The starting design is an antibody Fv that sits across a loop and a neighboring helix of its target, a PhoU domain-containing protein from Nevevirus.

Target: MNSDYLTRKLAIEAAKPLIHKTEEMMLNVDLGTGYVGNLKISAIYDDIREMQTNIIKAISIFDNIRIVDEESLIKAELCYTSISYASRRIALSKLYLEKELGGSIDEMDKT

Starting design: VH: QVQLQQPGAELVKPGASVKLSCKASGYTFTGYLMNWVKQRPGQGLEWIGNINPYNGGTNYNEKFKRKATLTVDTSSSTAYMQLSSLTSDDSAVYYCVRDDIFSSIDYYWGQGTLVTVSA VL: DIVMTQAAPSVSVTPGESVSISCRSSKSLLYGESNNYLYWFLQRPGQSPQLLIYRASNRASGVPDRFSGSGSGTAFTLRISRVEAEDVGVYYCLQDLLLPYTFGAGTKLELK

The predicted pose of the binder on its target:
């Protein structure tokens, strides 16, 4: 339990600042006409917000899990997997926005 | 309370131009896209284009790119659409429609302006 | 341009019963995991359109729960249960995922 659980807990704690930094990035992007090519920017922002919500929910579940049996361990693993997936998807959306509209990937990635 | 105020009707002659207004109130004008939609009698809805009032950026449906010109006056919170070289095919109700730049959760419609093109 | 097809130009329903209205798109309206950029509007006689459903399945503020939206990708359905006289009008679907925004031709709901 110790090394794998501790590694996952540390990764989850590292994901918590991403929520704030992602919102800061979204507020600082030049919106242009409101579109990337023909794609509405609000669609990309909706996806980012959904991923942030998934991170917040998974962190809340993980922080309240008491590891007492196999079911609770599986639940903790699902939280970690959800956070890892959502964080990666936010990073991809941020790259896409920055490539097309502006902002700094390097500034957001340094965390 | 959000309001989009449009004149009820405009009577214009063929070949002329008309400038339709949409005065917004009850929200931060520069935070939302303003769309324009055409509806001919007994016909469906057609999206004409939109404008981002923050920076004046526009997007046009190719069908209307030579017909319509979208502008804003941020000091009066008013969006404008100029229709040029009017013909009977331009006789329709024209709506201004607000949507959010940052999220896809709301569409708010004005009451529409009936444009009648008649000799 | 994404073509939006409402196959039925009209539907008739007995008050208090249920009806479904279909809309199809020529391209997927899904972006990301779960968001479909499909909207339903009701235009009552003599009125401007009113938003009913945003992103395929979410009721707009103030819309009764007897209205529900479903579907994903290219096929979408608006269901109206316990139809009332106030529900009479034309129902339009809209996509706003890709420019230009496009509407379906509309489906008129009539009481019988």
């Amino acid at each position: 339990m110790n090394s794998d659980y501790l590694t996952r807990k540390l990764a989850i704690e590292a994901a918590k600042p991403l929520i704030h930094k992602t919102e800061e990035m979204m507020l600082n992007v030049d919106l242009g006409t409101g579109y990337v090519g023909n794609l509405k920017i609000s669609a990309i922002y909706d996806d980012i917000r959904e991923m942030q919500t998934n991170i917040i929910k998974a962190i809340s579940i993980f922080d309240n899990i008491r590891i007492v049996d196999e079911e609770s361990l599986i639940k903790a693993e699902l939280c970690y997997t959800s956070i890892s997936y959502a964080s990666r998807r936010i990073a991809l959306s941020k790259l896409y926005l920055e490539k097309e509209l502006g902002g700094s990937i390097d500034e957001m990635d340094k965390t | 309370q959000v309001q989009l105020q449009q004149p009820g009707a405009e009577l214009v002659k063929p070949g002329a131009s008309v400038k339709l207004s949409c005065k917004a109130s009850g929200y931060t004008f520069t935070g939302y896209l303003m769309n324009w939609v055409k509806q001919r009698p007994g016909q469906g809805l057609e999206w004409i284009g939109n404008i981002n009032p923050y920076n004046g950026g526009t997007n046009y449906n190719e069908k209307f790119k030579r017909k319509a010109t979208l502008t804003v006056d941020t000091s009066s919170s008013t969006a404008y659409m100029q229709l040029s070289s009017l013909t009977s095919d331009d006789s329709a109700v024209y709506y201004c429609v607000r949507d959010d730049i940052f999220s896809s959760i709301d569409y708010y419609w004005g009451q529409g302006t009936l444009v009648t093109v008649s000799a | 341009d994404i073509v939006m097809t409402q196959a039925a130009p009209s539907v008739s329903v007995t008050p208090g019963e249920s009806v479904s209205i279909s809309c199809r798109s020529s391209k997927s309206l899904l972006y990301g995991e779960s968001n479909n950029y499909l909207y339903w509007f009701l235009q009552r006689p003599g009125q401007s359109p009113q938003l009913l459903i945003y992103r395929a399945s979410n009721r707009a503020s103030g819309v009764p729960d007897r209205f529900s939206g479903s579907g994903s990708g290219t096929a979408f359905t608006l269901r109206i249960s316990r139809v009332e006289a106030e529900d009479v009008g034309v129902y339009y679907c809209l996509q706003d995922l890709l420019l230009p925004y496009t509407f379906g031709a509309g489906t008129k709901l009539e009481l019988k």

Numbering is sequential along each chain. Binder residues are marked heavy-chain or light-chain, and all others belong to the target. CDR-H2 and CDR-L3 meet the loop around Tyr35, Leu39 and Lys40, while CDR-H3 and CDR-L1 reach the helix around Asp46. All structures and outcomes here are computed, not measured. Each variant is built on and compared with the baseline, the best design so far.

What follows from heavy-chain p.Ile101Val + p.Ser103Met, where the isoleucine rests against Leu31 and the serine grazes Ser42, Asp46 and Arg49?

The variant ranks about level, and the baseline stays. The valine keeps Leu31, adds Gly34 and forms a backbone hydrogen bond with Ser42. The methionine remains peripheral. These added contacts bring no evident benefit.

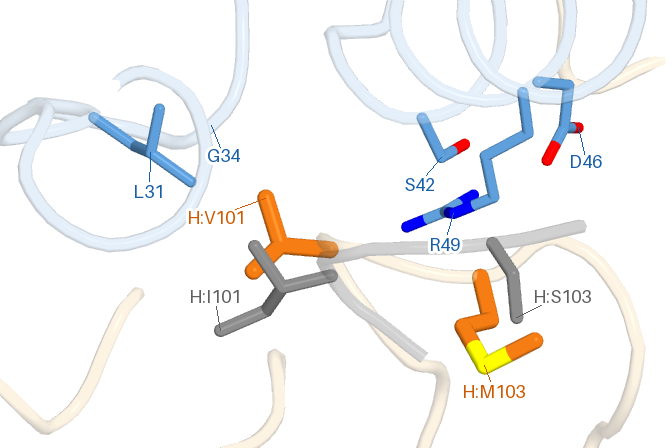
Heavy-chain p.Ile101Val + p.Ser103Met near Leu31, Ser42 and Arg49, with old side chains gray, new ones orange and target residues blue. Each close-up shows one of several predicted models, with close polar atoms joined by dashes; the description keeps to bonds found in a majority of the models.

How does heavy-chain p.Thr58Asn + light-chain p.Tyr37Trp fare? The threonine only brushes Thr33, while the tyrosine lies against Ala43 and Asp46 and hydrogen-bonds to both.

It ranks worse and is dropped. The asparagine stays marginal. The tryptophan packs against Ser42, Ala43 and Asp46 without those hydrogen bonds, and the binder shifts, trading contacts elsewhere. A bulkier ring lacking the hydroxyl is the likelier cause, though neither mutation is isolated.

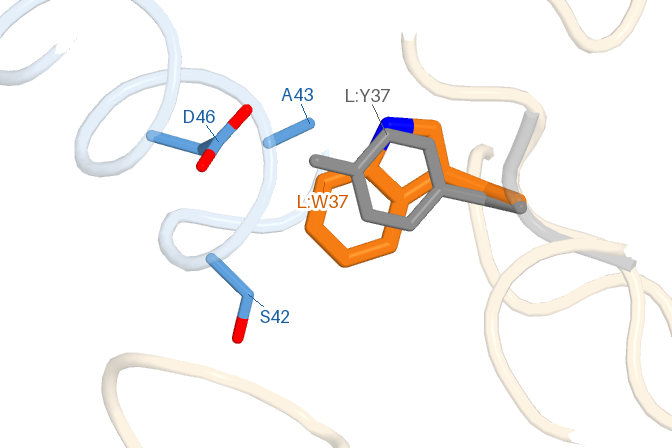
Light-chain p.Tyr37Trp beside Ser42, Ala43 and Asp46, with the old binder overlaid on the new pose.

In CDR-H3, heavy-chain Phe102 packs against Leu31 and Tyr45, and its backbone hydrogen-bonds to Arg49. What does p.Phe102Tyr do?

It ranks better and becomes the baseline. The tyrosine makes the same contacts, so they do not explain the gain. Its hydroxyl may suit a partly exposed site while the ring preserves the packing.

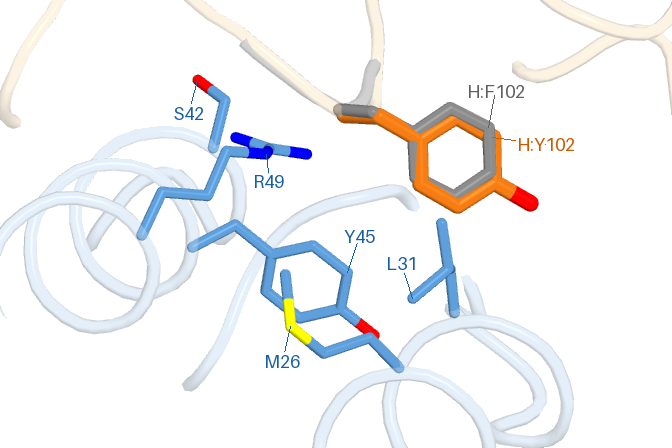
Heavy-chain p.Phe102Tyr among Met26, Leu31, Ser42, Tyr45 and Arg49.

What about heavy-chain p.Ser103His + p.Ser104Glu, given that the first serine skims the helix and the second hydrogen-bonds to Ser42 and Asp46?

The pair is computed to be unfavorable and is set aside. Neither new residue holds a steady contact, and the bonds from heavy-chain Tyr102 to Arg49 and light-chain Asn35 to Glu50 disappear. Glutamate may be too long, and too like Asp46 in charge, although the histidine could contribute.

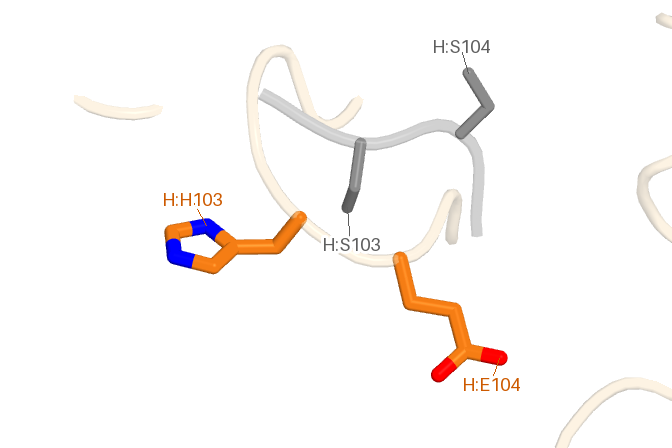
Heavy-chain p.Ser103His + p.Ser104Glu, with the old binder overlaid on the new pose and no target residue near enough to draw.

Light-chain Tyr31 lies against Leu39, Ala43, Ile44 and Asp47. Light-chain Leu97 also touches Leu39 and shares a backbone hydrogen bond with Lys40. Where does p.Tyr31Lys + p.Leu97Ser rank?

Far lower, leaving the baseline in place. The binder can no longer be positioned reliably. Together the mutations probably strip nonpolar cover from Leu39.

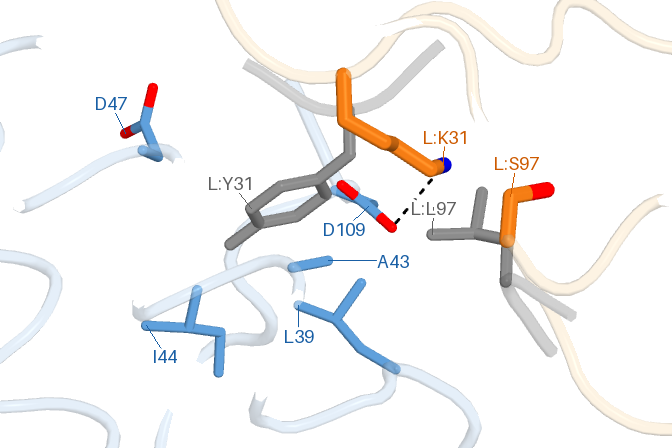
Light-chain p.Tyr31Lys + p.Leu97Ser around Leu39, Ala43, Ile44 and Asp47.

How does heavy-chain p.Leu33Glu + light-chain p.Tyr37Asp compare? The leucine contacts Tyr35, and the tyrosine packs against Ala43 and hydrogen-bonds to Asp46.

This variant ranks far worse and is discarded, with no dependable placement on the target. The aspartate may repel Asp46, and the glutamate puts charge where nonpolar packing was. Either could be responsible.

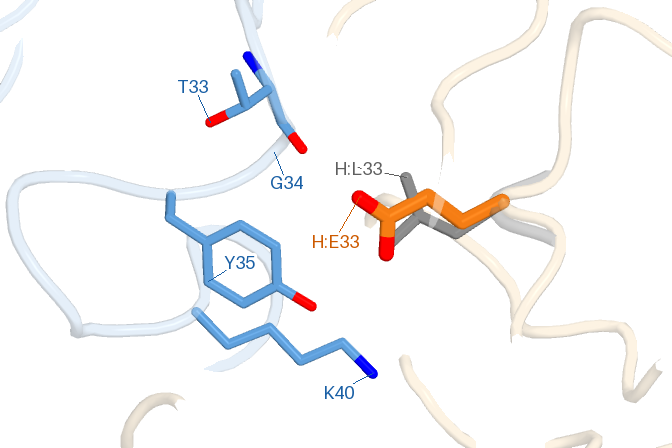
Heavy-chain p.Leu33Glu near Thr33, Tyr35 and Lys40, with the variant overlaid on the earlier pose.

Light-chain Glu33 packs and hydrogen-bonds with Tyr85 and forms a salt bridge with Arg89. Light-chain Tyr101 packs and hydrogen-bonds with Tyr35 and Lys40. What comes of p.Glu33Asp + p.Tyr101His?

The combination is computed to be favorable, and both mutations join the baseline. The aspartate keeps the hydrogen bond and salt bridge, while the histidine retains only the bond to Tyr35. Light-chain Asp96 now packs against Lys40, and heavy-chain Leu33 loses Tyr35. A shorter acid may pair with Arg89 more rigidly, or a smaller ring may give Lys40 room, but the credit cannot be divided.

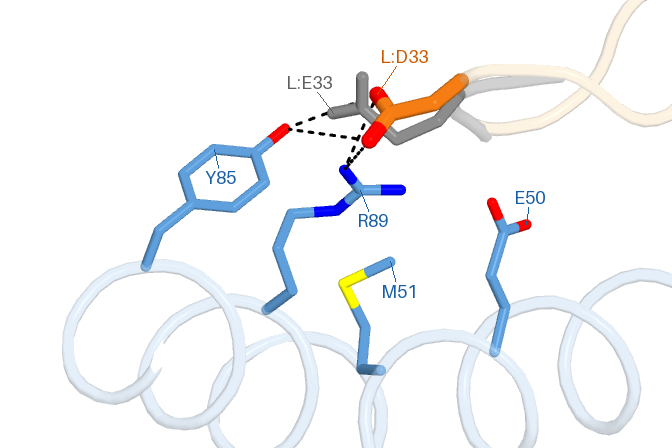
Light-chain p.Glu33Asp near Glu50, Met51, Tyr85 and Arg89.

What happens with light-chain p.Leu98Tyr + p.Leu99Ala? The first leucine touches Leu39, and the second lies against Tyr35 and Asn38, with a backbone hydrogen bond to the latter.

The variant ranks far lower and is not kept. Its pose is too uncertain to read. Enlarging one side chain while trimming its neighbor plausibly spoils the fit of CDR-L3 to the target loop.

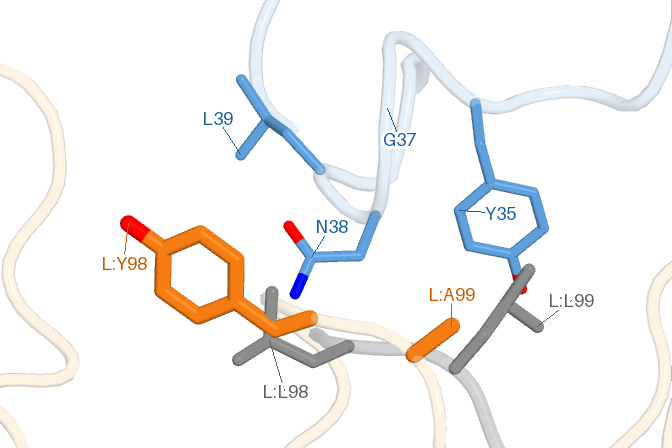
Light-chain p.Leu98Tyr + p.Leu99Ala beside Tyr35, Gly37, Asn38 and Leu39.

Light-chain Gly32 sits just within reach of Asp47 and Arg89. What is the effect of p.Gly32Arg?

It is computed to be strongly unfavorable, so the glycine stays. No trustworthy pose emerges. Arginine could in principle pair with Asp47, but it may crowd the site, repel Arg89 or disturb a turn that needs glycine's flexibility.

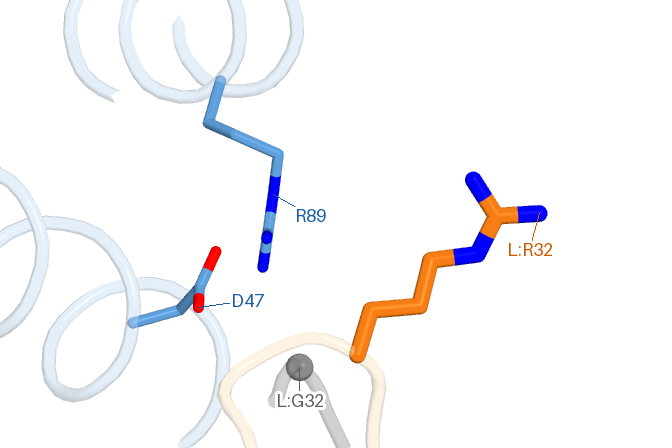
Light-chain p.Gly32Arg near Asp47 and Arg89, with the variant overlaid on the earlier pose.

How does light-chain p.Leu97Met rank, at the position that touches Leu39 and bonds to the backbone of Lys40?

Far worse, and the leucine is retained. The prediction settles on no reliable arrangement. Since methionine is also nonpolar, leucine's branched shape seems to matter, which also fits the earlier serine variant.

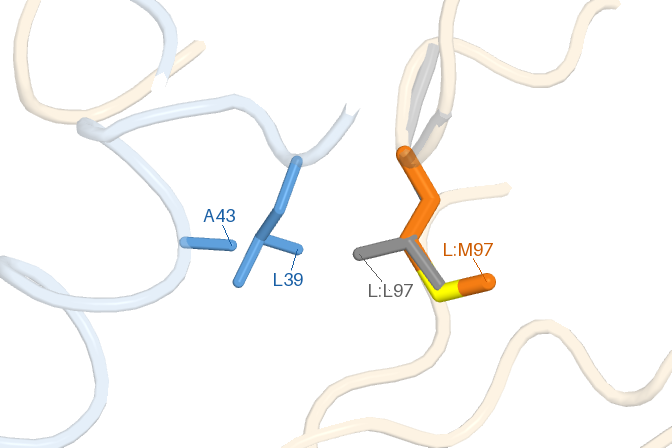
Light-chain p.Leu97Met near Leu39 and Ala43, with the variant overlaid on the earlier pose.

What does light-chain p.Tyr31Leu do, replacing the ring that spans Leu39, Ala43, Ile44 and Asp47?

It ranks far lower and is dropped. The leucine reaches only Ala43, and light-chain Asp96 stops packing against Lys40. New contacts from light-chain Tyr37 and His101 do not compensate. Leucine appears too small to cover this patch.

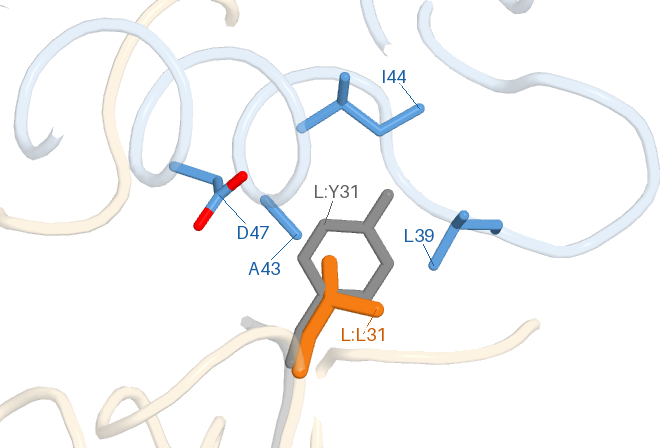
Light-chain p.Tyr31Leu facing Leu39, Ala43, Ile44 and Asp47.

Heavy-chain Asp99 forms a salt bridge with Lys40, and light-chain Leu98 rests on Leu39. Where does heavy-chain p.Asp99Trp + light-chain p.Leu98Tyr land?

It ranks far worse, and the baseline holds. The tryptophan hardly reaches Lys40, the tyrosine packs against Asn38 and Leu39, and heavy-chain Asn55 loses a hydrogen bond to Asp30. The missing salt bridge is a likely cost, but this tyrosine also appeared in another poorly ranked pair and may share the blame.

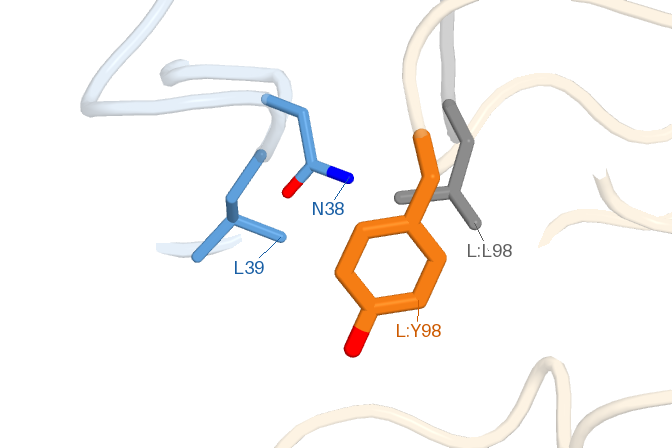
Light-chain p.Leu98Tyr beside Asn38 and Leu39.

And light-chain p.Tyr31Trp, which offers a larger ring to Leu39, Ala43, Ile44 and Asp47?

This mutation is computed to be highly unfavorable and is rejected. The binder's placement becomes uncertain. Taken with the lysine and leucine variants, it suggests that the site suits tyrosine's particular size and shape.

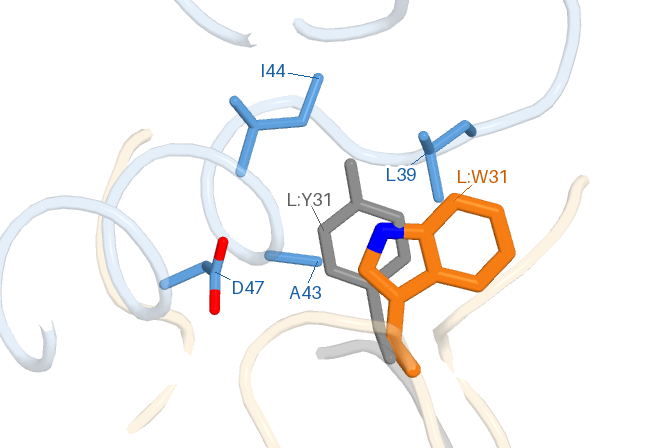
Light-chain p.Tyr31Trp near Leu39, Ala43, Ile44 and Asp47, with the variant overlaid on the earlier pose.

In CDR-H2, heavy-chain Asn59 hydrogen-bonds to the side chain and backbone of Thr33 and packs against Tyr35. What does p.Asn59Arg bring?

The ranking is essentially unchanged, so the asparagine stays. Arginine lies along Thr33 and Tyr35 and hydrogen-bonds instead to Asn38 and the backbone of Gly37. One set of polar contacts seems to substitute for the other.

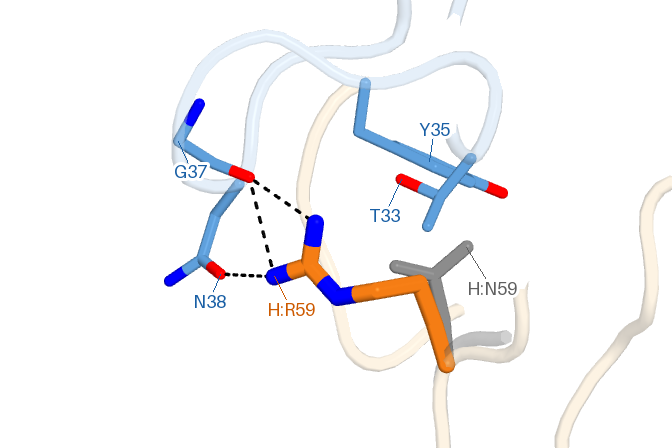
Heavy-chain p.Asn59Arg along Thr33, Tyr35, Gly37 and Asn38.

How does heavy-chain p.Asn59Phe + light-chain p.Asp33Phe fare, where the asparagine engages Thr33 and Tyr35 and the aspartate engages Tyr85 and Arg89?

It ranks far lower and is not adopted. The heavy-chain ring packs against Thr33 and Tyr35. The light-chain ring meets Glu50, Met51 and Tyr85, and its backbone bonds to Asp47. The side-chain hydrogen bonds and the Arg89 salt bridge are gone, and packing apparently cannot replace them, though the mutations' shares are unknown.

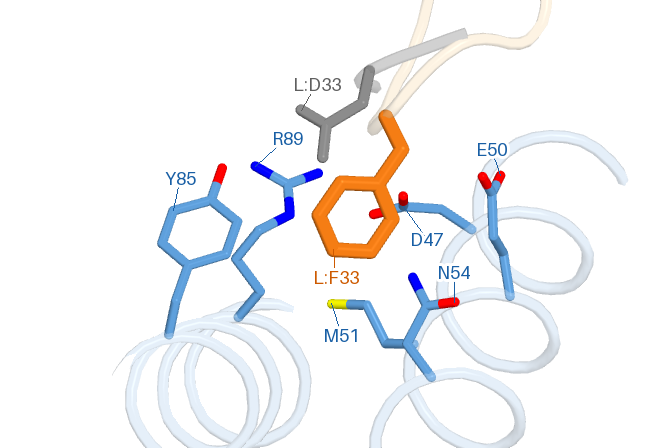
Light-chain p.Asp33Phe among Asp47, Glu50, Met51, Tyr85 and Arg89.

The best design carries heavy-chain p.Phe102Tyr + light-chain p.Glu33Asp + light-chain p.Tyr101His. It ranks far better than the start, with a moderately confident predicted interface.

Final design: VH: QVQLQQPGAELVKPGASVKLSCKASGYTFTGYLMNWVKQRPGQGLEWIGNINPYNGGTNYNEKFKRKATLTVDTSSSTAYMQLSSLTSDDSAVYYCVRDDIYSSIDYYWGQGTLVTVSA VL: DIVMTQAAPSVSVTPGESVSISCRSSKSLLYGDSNNYLYWFLQRPGQSPQLLIYRASNRASGVPDRFSGSGSGTAFTLRISRVEAEDVGVYYCLQDLLLPHTFGAGTKLELK

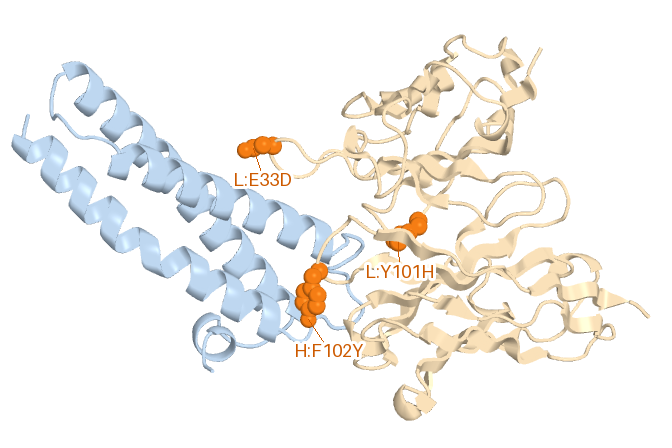
The final complex, with the target pale blue, the binder pale orange and side chains that differ from the start as orange spheres.

Against this target, the predictions favor closely fitted cover for the patch around Leu39: tyrosine at light-chain 31 and leucine at light-chain 97, with paired variants also supporting leucines at light-chain 98 and 99. Tyrosine at heavy-chain 102 is preferred against Leu31 and Tyr45.

Around that packing, they favor polar partners, though this evidence comes mostly from paired mutations or retained contacts. Lys40 takes acids at heavy-chain 99 and light-chain 96, and Arg89 takes aspartate at light-chain 33. Asp46 takes hydroxyls from heavy-chain Ser104 and light-chain Tyr37. The target loop accepts histidine at light-chain 101 and either asparagine or arginine at heavy-chain 59.

The predictions disfavor acids near Asp46, arginine in place of light-chain Gly32, aromatic rings in place of salt bridges, and even conservative substitutions at light-chain 31 and 97.